Fitting a nanobody to a Bacillaceae thioredoxin

How can a binder cover a greasy patch while satisfying the charges and backbone groups around it? That is the problem posed by this site on a thiol-disulfide isomerase/thioredoxin from Bacillaceae, where a helix at the end of the chain lies beside a pair of strands, and hydrophobic side chains sit among acidic and basic ones.

The target sequence is: MELKKVTLEEAKEGIEQKRLYFLYLYGTNCSVCHALLPQVEDVLKDFPQITREKLNVHEIPEAAGAFSVFTIPVLLLYVNGKESIREARFVNIESFRSSLNRIVTLLD

The starting nanobody is: QLQLVESGGGLVQAGGSMRLSCAASGTFDILATGWHRQAPGKQRELVAKINDRGTYYDDSVKGRFTISRDNTKNTVYLQMNSLKVEDTAVYYCAALAFERYIPDYWGQGTQVTVSS

The two are predicted to dock like this:
């Protein structure tokens, strides 16, 4: 399942309105972002209750400030509007899966 | 760092009652707490949970177990009534706290043994 590409306003709305909201922050011509995204999508298939979207910070530079993005990619999970997971640089996909499973188990 | 301590386990006769406690140390706001159990040779299973939307109970304990929270003590309780031999297990609490990503918010476990 592919992540929907969103604007900054749509991402802020998702954070405010969704109990569980995932945002993938990436950029144009980012080979690491391109390689990691399918792995993130595979993990999220097991968690349909999590709204999942992506935002291109090269196309929307002000998003880097809004989400405190210093490198890409960044994986963000918001729970009740509050940032609860932030993964960057050395993303361990199985650790990310384990964290999502623990959160969903107690909240869903 | 959030620490969870389970207490209240022990030996009880079938049909009896027991209350487990899960005390959280620190100043963190706890969003959700769950009680799990692991019987010998079985996988750990969620028994009951409490979060901002309410409570949940596994079908095997519904009507017999009650989860509750005392925010003044940062403690979650599991009241277990009408205990059966098959409730024998190590009981663990797990928690989610605001503003912390910590992969292992689990207690050390407390043994509950139900004799016939």
């Amino acid at each position: 399942m592919e992540l929907k590409k969103v604007t900054l306003e749509e991402a802020k709305e998702g954070i405010e309105q969704k109990r569980l909201y995932f945002l993938y922050l990436y950029g144009t011509n980012c080979s690491v972002c391109h390689a990691l995204l399918p792995q993130v999508e595979d993990v999220l298939k097991d968690f349909p209750q999590i709204t999942r979207e992506k935002l291109n910070v090269h196309e929307i530079p002000e998003a880097a400030g809004a989400f405190s993005v210093f490198t890409i990619p960044v994986l963000l999970l918001y729970v009740n509007g509050k940032e609860s997971i932030r993964e960057a640089r050395f993303v361990n996909i199985e650790s990310f899966r384990s964290s999502l499973n623990r959160i969903v188990t107690l909240l869903d | 760092q959030l620490q969870l301590v389970e207490s209240g386990g022990g030996l009880v006769q079938a049909g009896g009652s027991m209350r487990l406690s899960c005390a959280a140390s620190g100043t963190f706001d706890i969003l959700a707490t769950g009680w799990h159990r692991q019987a010998p040779g079985k996988q750990r299973e969620l028994v009951a949970k409490i979060n901002d939307r309410g409570t949940y109970y596994d079908d095997s304990v519904k009507g017999r177990f009650t989860i509750s929270r005392d925010n003044t003590k940062n403690t979650v309780y599991l009241q277990m009534n009408s205990l059966k031999v098959e409730d024998t297990a190590v009981y663990y609490c797990a928690a989610l706290a605001f503003e912390r990503y910590i992969p292992d918010y689990w207690g050390q476990g407390t043994q509950v043994t139900v004799s016939s």

All structures and binding outcomes here are computed, and none is measured. Residues are numbered sequentially along each chain, without an antibody numbering scheme, and CDR1, CDR2 and CDR3 are the binder's three variable loops. Each trial changes the reference, meaning the best design so far, and is compared with it. Changes are carried forward only when the variant becomes the new reference.

What happens with tyrosine in place of Gly34 in CDR1 and glutamate in place of Arg53 in CDR2?

Result: The variant scores far below the reference. Gly34 only grazes the target's Leu106, while Arg53 rests against the target's Arg19 despite their like charges. Glutamate might seem a better partner, but the variant has no reliably predicted placement. A bulky ring at position 34 may crowd the helix.

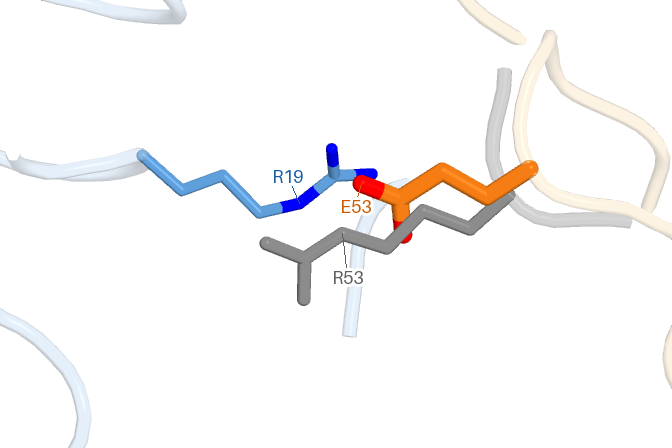
Glutamate in place of Arg53 near target Arg19, overlaid on the earlier pose, with the old side chain gray, the new one orange and target residues blue. Only one of the repeated predictions is pictured each time, with dashes for its possible hydrogen bonds; a bond that most other predictions lack is treated as absent in the text.

How does the binder fare with serine in place of Asn51, tyrosine in place of Arg53, lysine in place of Leu96 and proline in place of Ile102?

Result: Computed binding goes down sharply. In the reference, Asn51 in CDR2 hydrogen-bonds to the target backbone at Leu106 and Leu107, and Leu96 in CDR3 nestles against target Ile103, Leu106 and Leu107. The variant's pose is uncertain, and burying lysine's charge in that patch is one plausible cost.

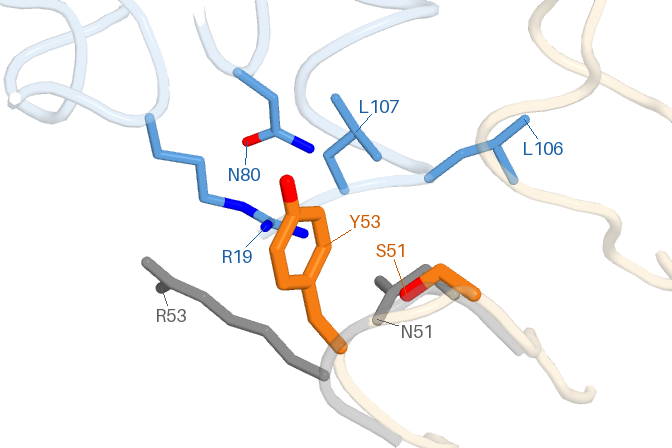
Tyrosine in place of Arg53 and serine in place of Asn51, overlaid on the earlier pose beside target Arg19, Asn80, Leu106 and Leu107.

What about tyrosine in place of Asp52, tryptophan in place of Glu99 and tyrosine in place of Ile102?

Result: The modelled interface deteriorates greatly. Asp52 in CDR2 forms a salt bridge with target Arg19 and a hydrogen bond with target Asn80, whereas Glu99 has no steady partner. No dependable pose emerges with the aromatic replacements, perhaps partly because tyrosine cannot supply aspartate's charge.

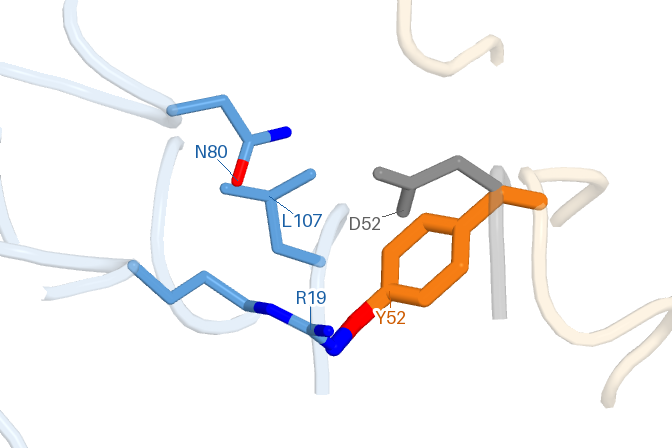
Tyrosine in place of Asp52, with target Arg19, Asn80 and Leu107.

What follows from serine in place of Tyr56 in CDR2, with valine in place of Leu96, arginine in place of Tyr101 and valine in place of Ile102 in CDR3?

Result: This design scores above the reference and replaces it. Where Tyr101 only brushes target Ser84, Arg101 makes a salt bridge with target Glu87. The shorter Val96 keeps target Ile103 and Leu106 but loses Leu107, and position 56 has no steady contact either way. Hydrogen bonds from the binder's backbone at 102 to target Arg102, and from Asn51 to target Leu107, disappear. The new charge pair may outweigh these losses, though no change is tested alone.

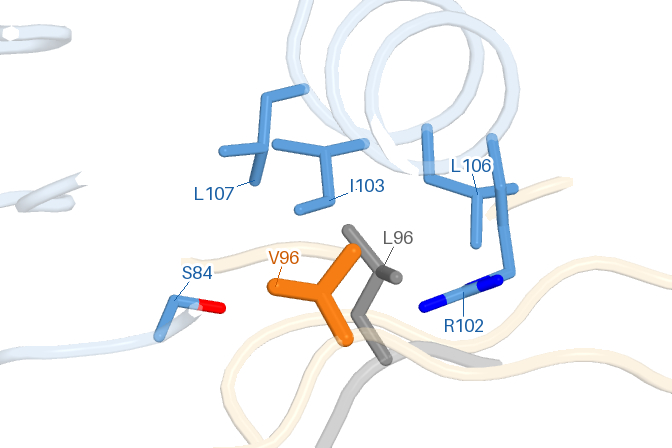
Valine in place of Leu96, with target residues including Ile103, Leu106 and Leu107.

What is the effect of tyrosine in place of Leu31 and glutamate in place of both Arg53 and Phe98?

Result: Computed binding goes down steeply. Leu31 in CDR1 leans on target Leu107, and Phe98 in CDR3 covers target Val79, Lys82 and Ser84. The variant cannot be placed with confidence. Glutamate could in principle pair with that lysine, but it is probably a poor substitute for the ring's broad surface.

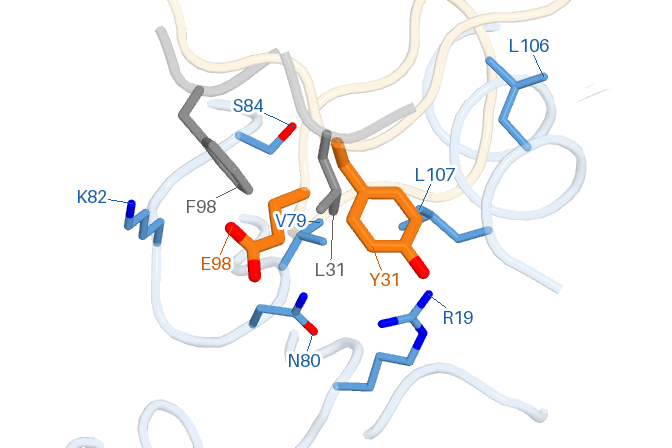
Glutamate in place of Phe98 and tyrosine in place of Leu31, overlaid on the earlier pose near target Val79, Lys82, Ser84 and Leu107.

What do valine in place of Ala32 and asparagine in place of Asp52 do?

Result: The pair scores far below the reference. Ala32 in CDR1 sits against target Leu106, and Asp52 engages target Arg19 and Asn80. Valine adds bulk and asparagine removes a charge, so either could be responsible, and there is no trustworthy pose to distinguish them.

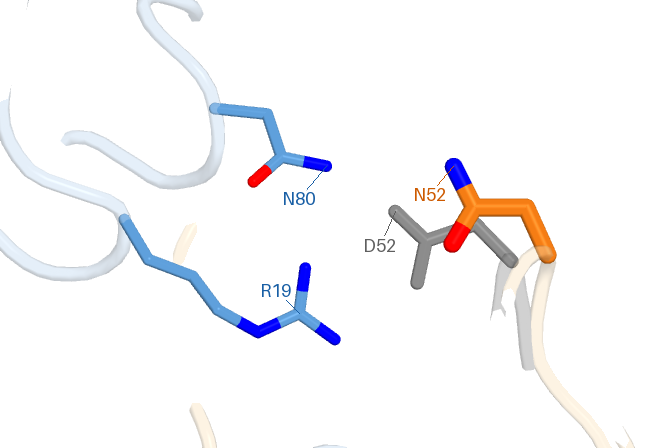
Asparagine in place of Asp52, overlaid on the earlier pose beside target Arg19 and Asn80.

How does CDR3 respond to leucine in place of Val96, tyrosine in place of Phe98 and threonine in place of Pro103?

Result: The modelled interface improves, and this becomes the reference. The restored Leu96 reaches target Leu107 again, and Asn51 regains its hydrogen bond to that residue's backbone. Tyr98 keeps only target Lys82, while Thr103, like the proline, has no steady contact. Arg101 now forms a salt bridge with target Glu83, and Val102 lies along the target strand. Losses include Leu31's packing on target Leu107 and Asp52's bond to target Asn80. Fuller coverage of the helix and a loop freed from proline may both contribute.

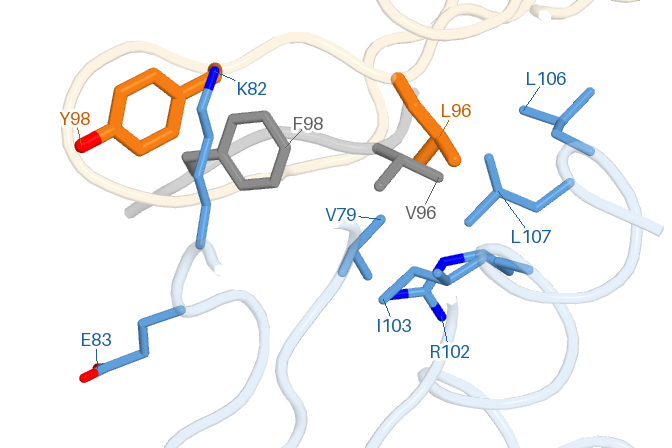
Leucine in place of Val96 and tyrosine in place of Phe98, with target residues including Lys82, Ile103, Leu106 and Leu107.

What comes of aspartate in place of both Asn51 and Arg53, with leucine in place of Val102?

Result: Computed binding goes down a long way. Neither new aspartate holds a steady contact, so Asn51's bonds to the helix end are gone, and Asp52 also loses target Arg19. Leu102 retains valine's backbone hydrogen bonds to target Glu83 and Ser84, though it loses target Lys82. The damage seems centred on CDR2, where aspartate cannot donate hydrogen bonds as asparagine does.

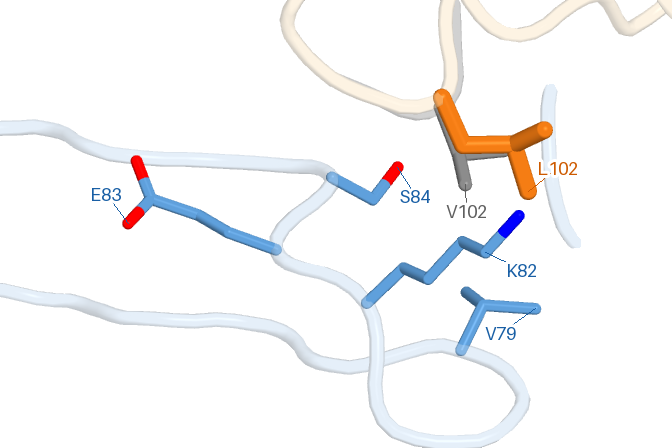
Leucine in place of Val102, with target Val79, Lys82, Glu83 and Ser84.

What if the binder has serine in place of Gly34, phenylalanine in place of Asn51 and isoleucine in place of Leu96?

Result: It scores far below the reference. All three original residues lie by target Leu106, and the variant finds no convincing pose. Phenylalanine cannot reproduce asparagine's hydrogen bonds, while serine's added size and isoleucine's different branching may disturb a close fit.

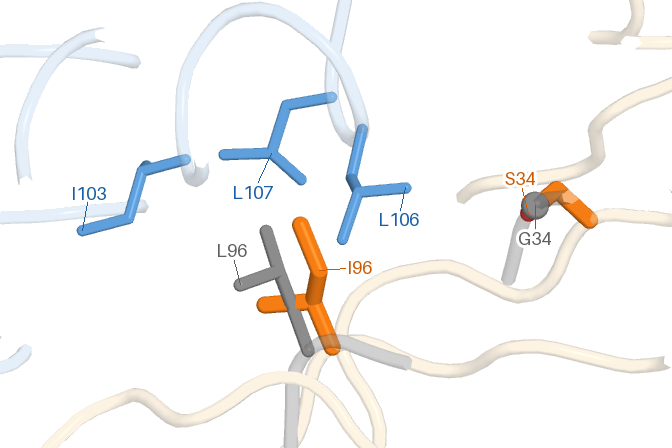
Isoleucine in place of Leu96 and serine in place of Gly34, with target Ile103, Leu106 and Leu107.

How do histidine in place of Lys49, leucine in place of Arg53 and tyrosine in place of Arg101 perform?

Result: The modelled interface deteriorates severely. Lys49 in CDR2 hydrogen-bonds to the target backbone at Thr105 and Asp108, but histidine keeps only the Asp108 bond. Tyr101 touches target Glu83 without arginine's salt bridge. Leu53 still lies against target Arg19, so any relief of charge repulsion appears too small to offset the polar losses.

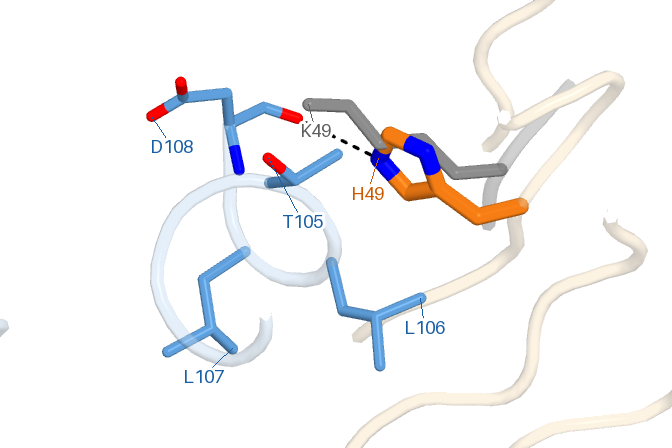
Histidine in place of Lys49, with target Thr105, Leu106, Leu107 and Asp108.

What happens in CDR2 with histidine in place of Asn51 and tryptophan in place of Asp52?

Result: Computed binding goes down greatly. His51 merely skims target Leu106 and Leu107, where asparagine forms hydrogen bonds. Trp52 offers no steady contact to replace the salt bridge with target Arg19, and Arg53 stops packing there too. The larger rings seem to unseat this part of the loop.

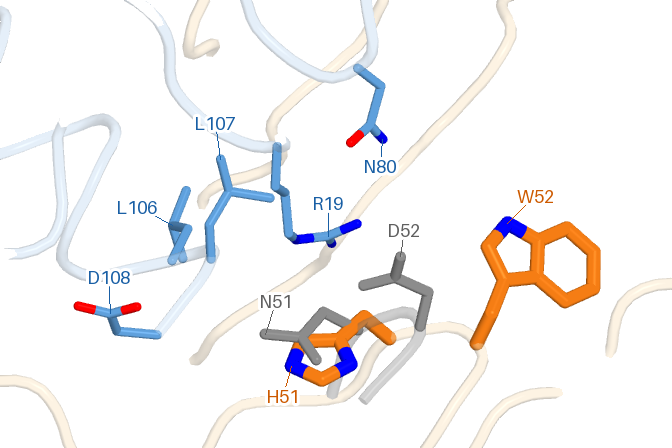
Histidine in place of Asn51 and tryptophan in place of Asp52, with target residues including Arg19, Leu106 and Leu107.

What about phenylalanine in place of Tyr98, tyrosine in place of Arg101 and isoleucine in place of Val102?

Result: This combination scores far below the reference. Phe98 still meets target Lys82, and Ile102 preserves valine's packing and backbone bonds along the strand. Tyr101, however, only grazes target Glu83 and Ser84. Losing arginine's packing and salt bridge is the likeliest explanation, though the trial does not isolate it.

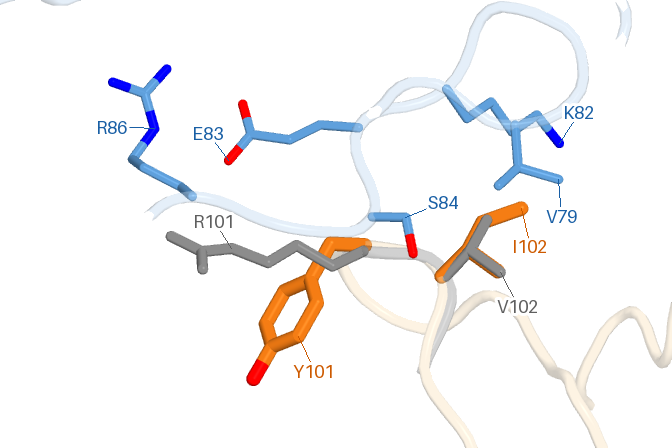
Isoleucine in place of Val102 and tyrosine in place of Arg101, with target Val79, Lys82, Glu83, Ser84 and Arg86.

Where do leucine in place of Asp29, tyrosine in place of Leu96, lysine in place of Arg101 and alanine in place of Val102 lead?

Result: The modelled interface deteriorates sharply. Asp29 in CDR1 has only a glancing contact with target Lys82, but Leu96 covers the helix and Val102 fits against target Val79, Lys82 and Ser84. Tyrosine may be too large and alanine too small, although no reliable pose is available to show it.

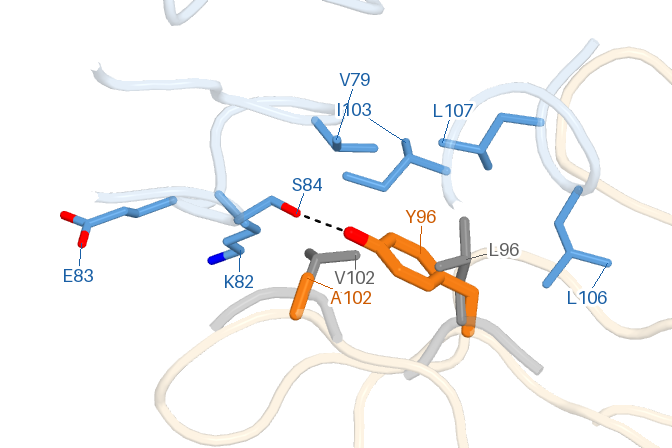
Tyrosine in place of Leu96 and alanine in place of Val102, with target residues including Val79, Ser84, Ile103 and Leu107.

How does the design fare with threonine in place of Leu31, tyrosine in place of Leu96, asparagine in place of Arg101 and glutamine in place of Asp104?

Result: Computed binding goes down heavily. In the reference, Asp104 in CDR3 forms a salt bridge with target Arg102, as Arg101 does with target Glu83. The variant's placement is unresolved. Neutral amides cannot keep those charge pairs, and tyrosine may again crowd the helix.

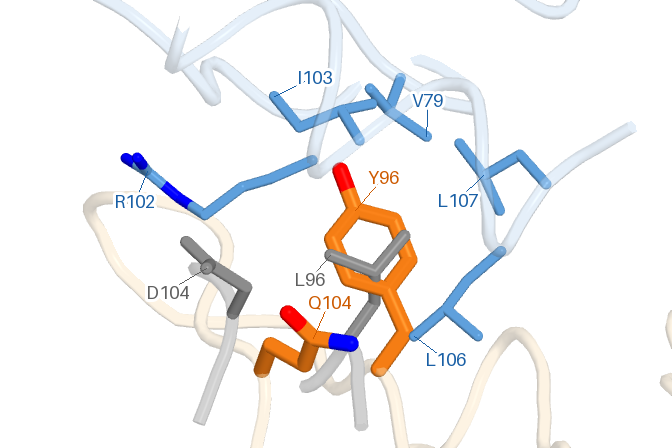
Tyrosine in place of Leu96 and glutamine in place of Asp104, with target residues including Arg102, Ile103 and Leu106.

What do phenylalanine in place of Ala95 and glycine in place of Arg100 bring to CDR3?

Result: Computed binding goes up, and both changes enter the reference. Phe95, like alanine, only brushes target Leu106, and Gly100 gives up a faint contact with target Glu83. Elsewhere, Ala94 gains packing on target Leu106 and Asn51 on target Leu107, while Arg101 loses its packing on target Glu83. The changed residues' own contacts do not explain the gain, which may come from the loop settling differently.

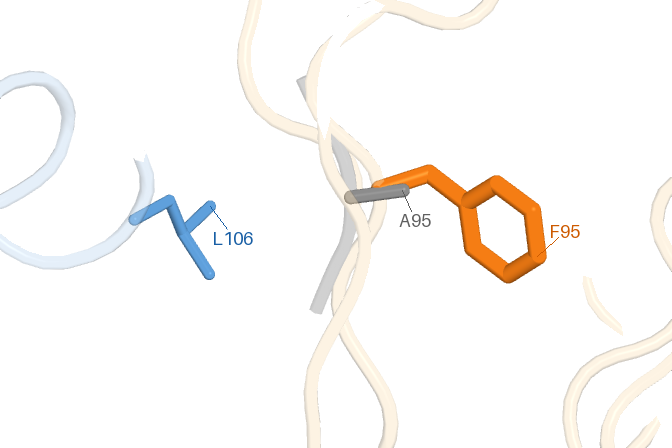
Phenylalanine in place of Ala95, with target Leu106.

What is the effect of glutamate in place of Asp52 and tyrosine in place of Arg101?

Result: The variant scores below the reference. Glu52 keeps the salt bridge with target Arg19 and adds packing. Arg101, which now hydrogen-bonds to the backbone of target Ser84, gives way to a ring that hardly reaches target Glu83. A salt bridge between binder Asp29 and target Lys82 also disappears, so the cost may lie along the strand.

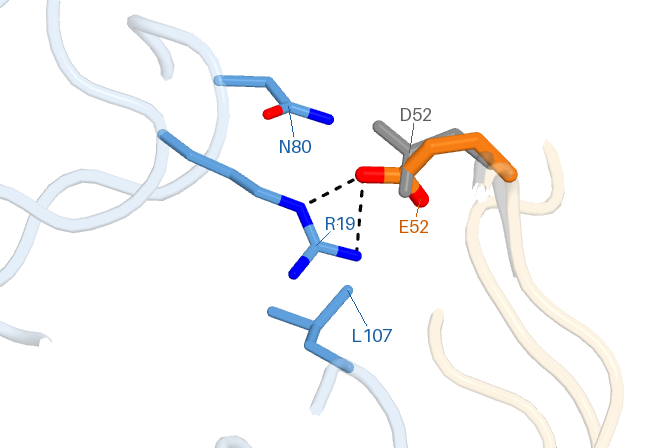
Glutamate in place of Asp52, with target Arg19, Asn80 and Leu107.

What follows from lysine in place of Leu31, leucine in place of Gly34 and glutamine in place of Asn51?

Result: The modelled interface deteriorates greatly. Leu31 and Gly34 touch the target only lightly, whereas Asn51 bonds to its backbone at Leu106, Leu107 and Asp108. The variant has no clear binding pose. Glutamine may overshoot those backbone groups, or leucine may not fit where glycine does.

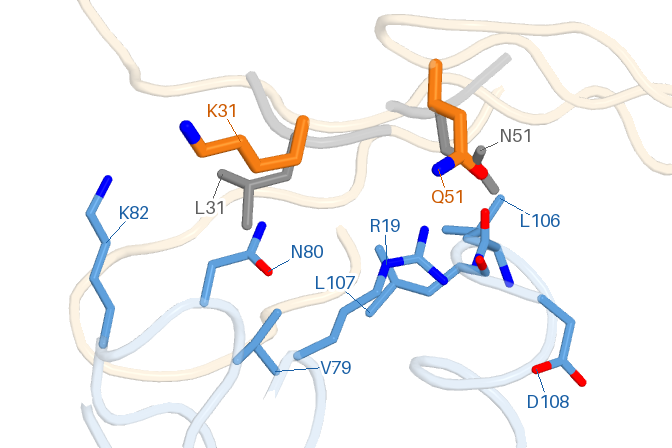
Glutamine in place of Asn51 and lysine in place of Leu31, overlaid on the earlier pose near target Val79, Asn80, Leu106, Leu107 and Asp108.

What if aspartate stands in place of both Asn51 and Arg53, with phenylalanine in place of Arg101?

Result: The design scores far below the reference. These changes remove side chains that donate hydrogen bonds to the target's helix end and strand, and no dependable pose remains. Extra negative charge near target Asp108 may also be unfavorable.

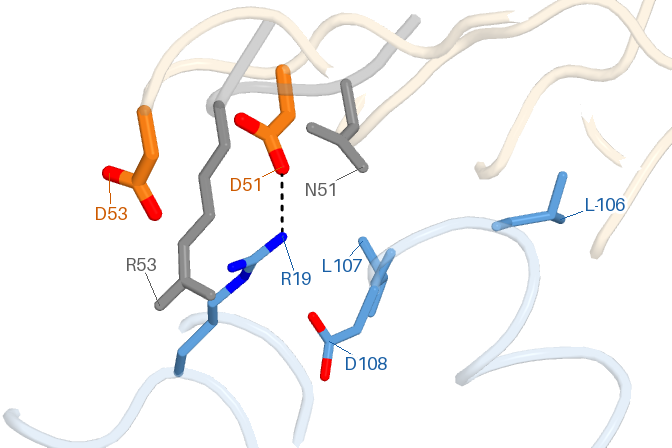
Aspartate in place of Asn51 and Arg53, with target Arg19, Leu106, Leu107 and Asp108.

What comes of glutamate in place of Asp52, valine in place of Ala97, phenylalanine in place of Tyr98 and glycine in place of Arg101?

Result: Computed binding goes down sharply. Glu52 retains target Arg19, Phe98 retains target Lys82, and position 97 still has no steady partner. Gly101 loses the bond to target Ser84. Binder His36 gains packing on target Leu106, but Leu46, Ala94 and Val102 lose theirs on target Thr105, Leu106 and Lys82 respectively, suggesting a wider shift in fit.

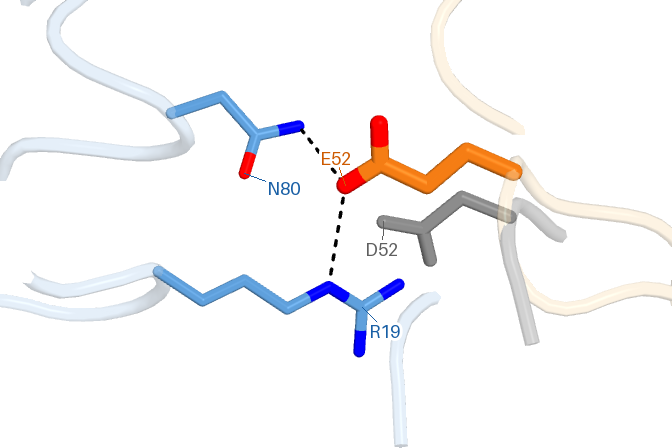
Glutamate in place of Asp52, with target Arg19 and Asn80.

The best design overall is the reference that gains Phe95 and Gly100. It also carries Ser56, Tyr98, Arg101, Val102 and Thr103, with Leu96 restored. It scores far above the starting nanobody, and its interface is predicted with confidence.

Its sequence is: QLQLVESGGGLVQAGGSMRLSCAASGTFDILATGWHRQAPGKQRELVAKINDRGTSYDDSVKGRFTISRDNTKNTVYLQMNSLKVEDTAVYYCAFLAYEGRVTDYWGQGTQVTVSS

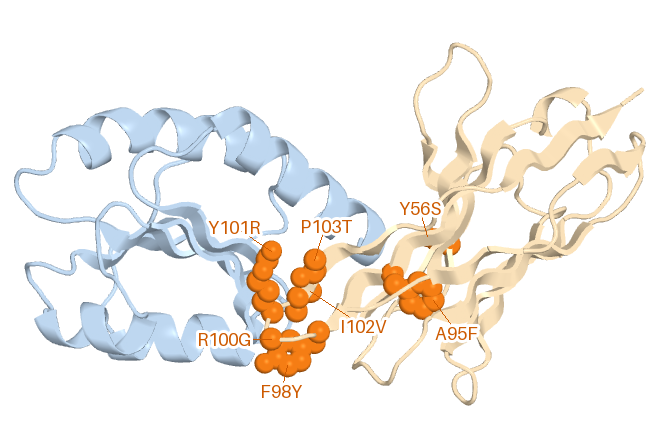
The whole final complex, with the target pale blue, the binder pale orange and side chains that differ from the start as orange spheres.

What does this target want from a binder? At the helix, the predictions favor compact hydrophobic coverage ringed by hydrogen-bond donors. Binder Leu96 covers target Ile103 and Leu107, the small Ala32 and Ala94 meet target Leu106, and framework Leu46 rests on target Thr105. The long amine of Lys49 and the short amide of Asn51 bond to the backbone at the target's chain end.

Along the strand, the predictions favor the binder's Val102 for close packing and backbone pairing, an aromatic ring at 98 against target Lys82, and arginine at 101 for polar contacts. Binder acids complete the rim: Asp52 pairs with target Arg19, Asp29 with target Lys82, and Asp104 with target Arg102.

The predictions disfavor added bulk at binder positions 32 and 34, a ring or charge at 96, loss of the acid at 52, and replacement of Lys49, Asn51 or Arg101. Every variant that removes Arg53 also scores far below its reference, despite that residue's like-charged neighbor on the target. Because all the changes come in groups, these preferences are inferences from combinations, and they favor keeping the CDR2 contacts intact while refining the fit through CDR3.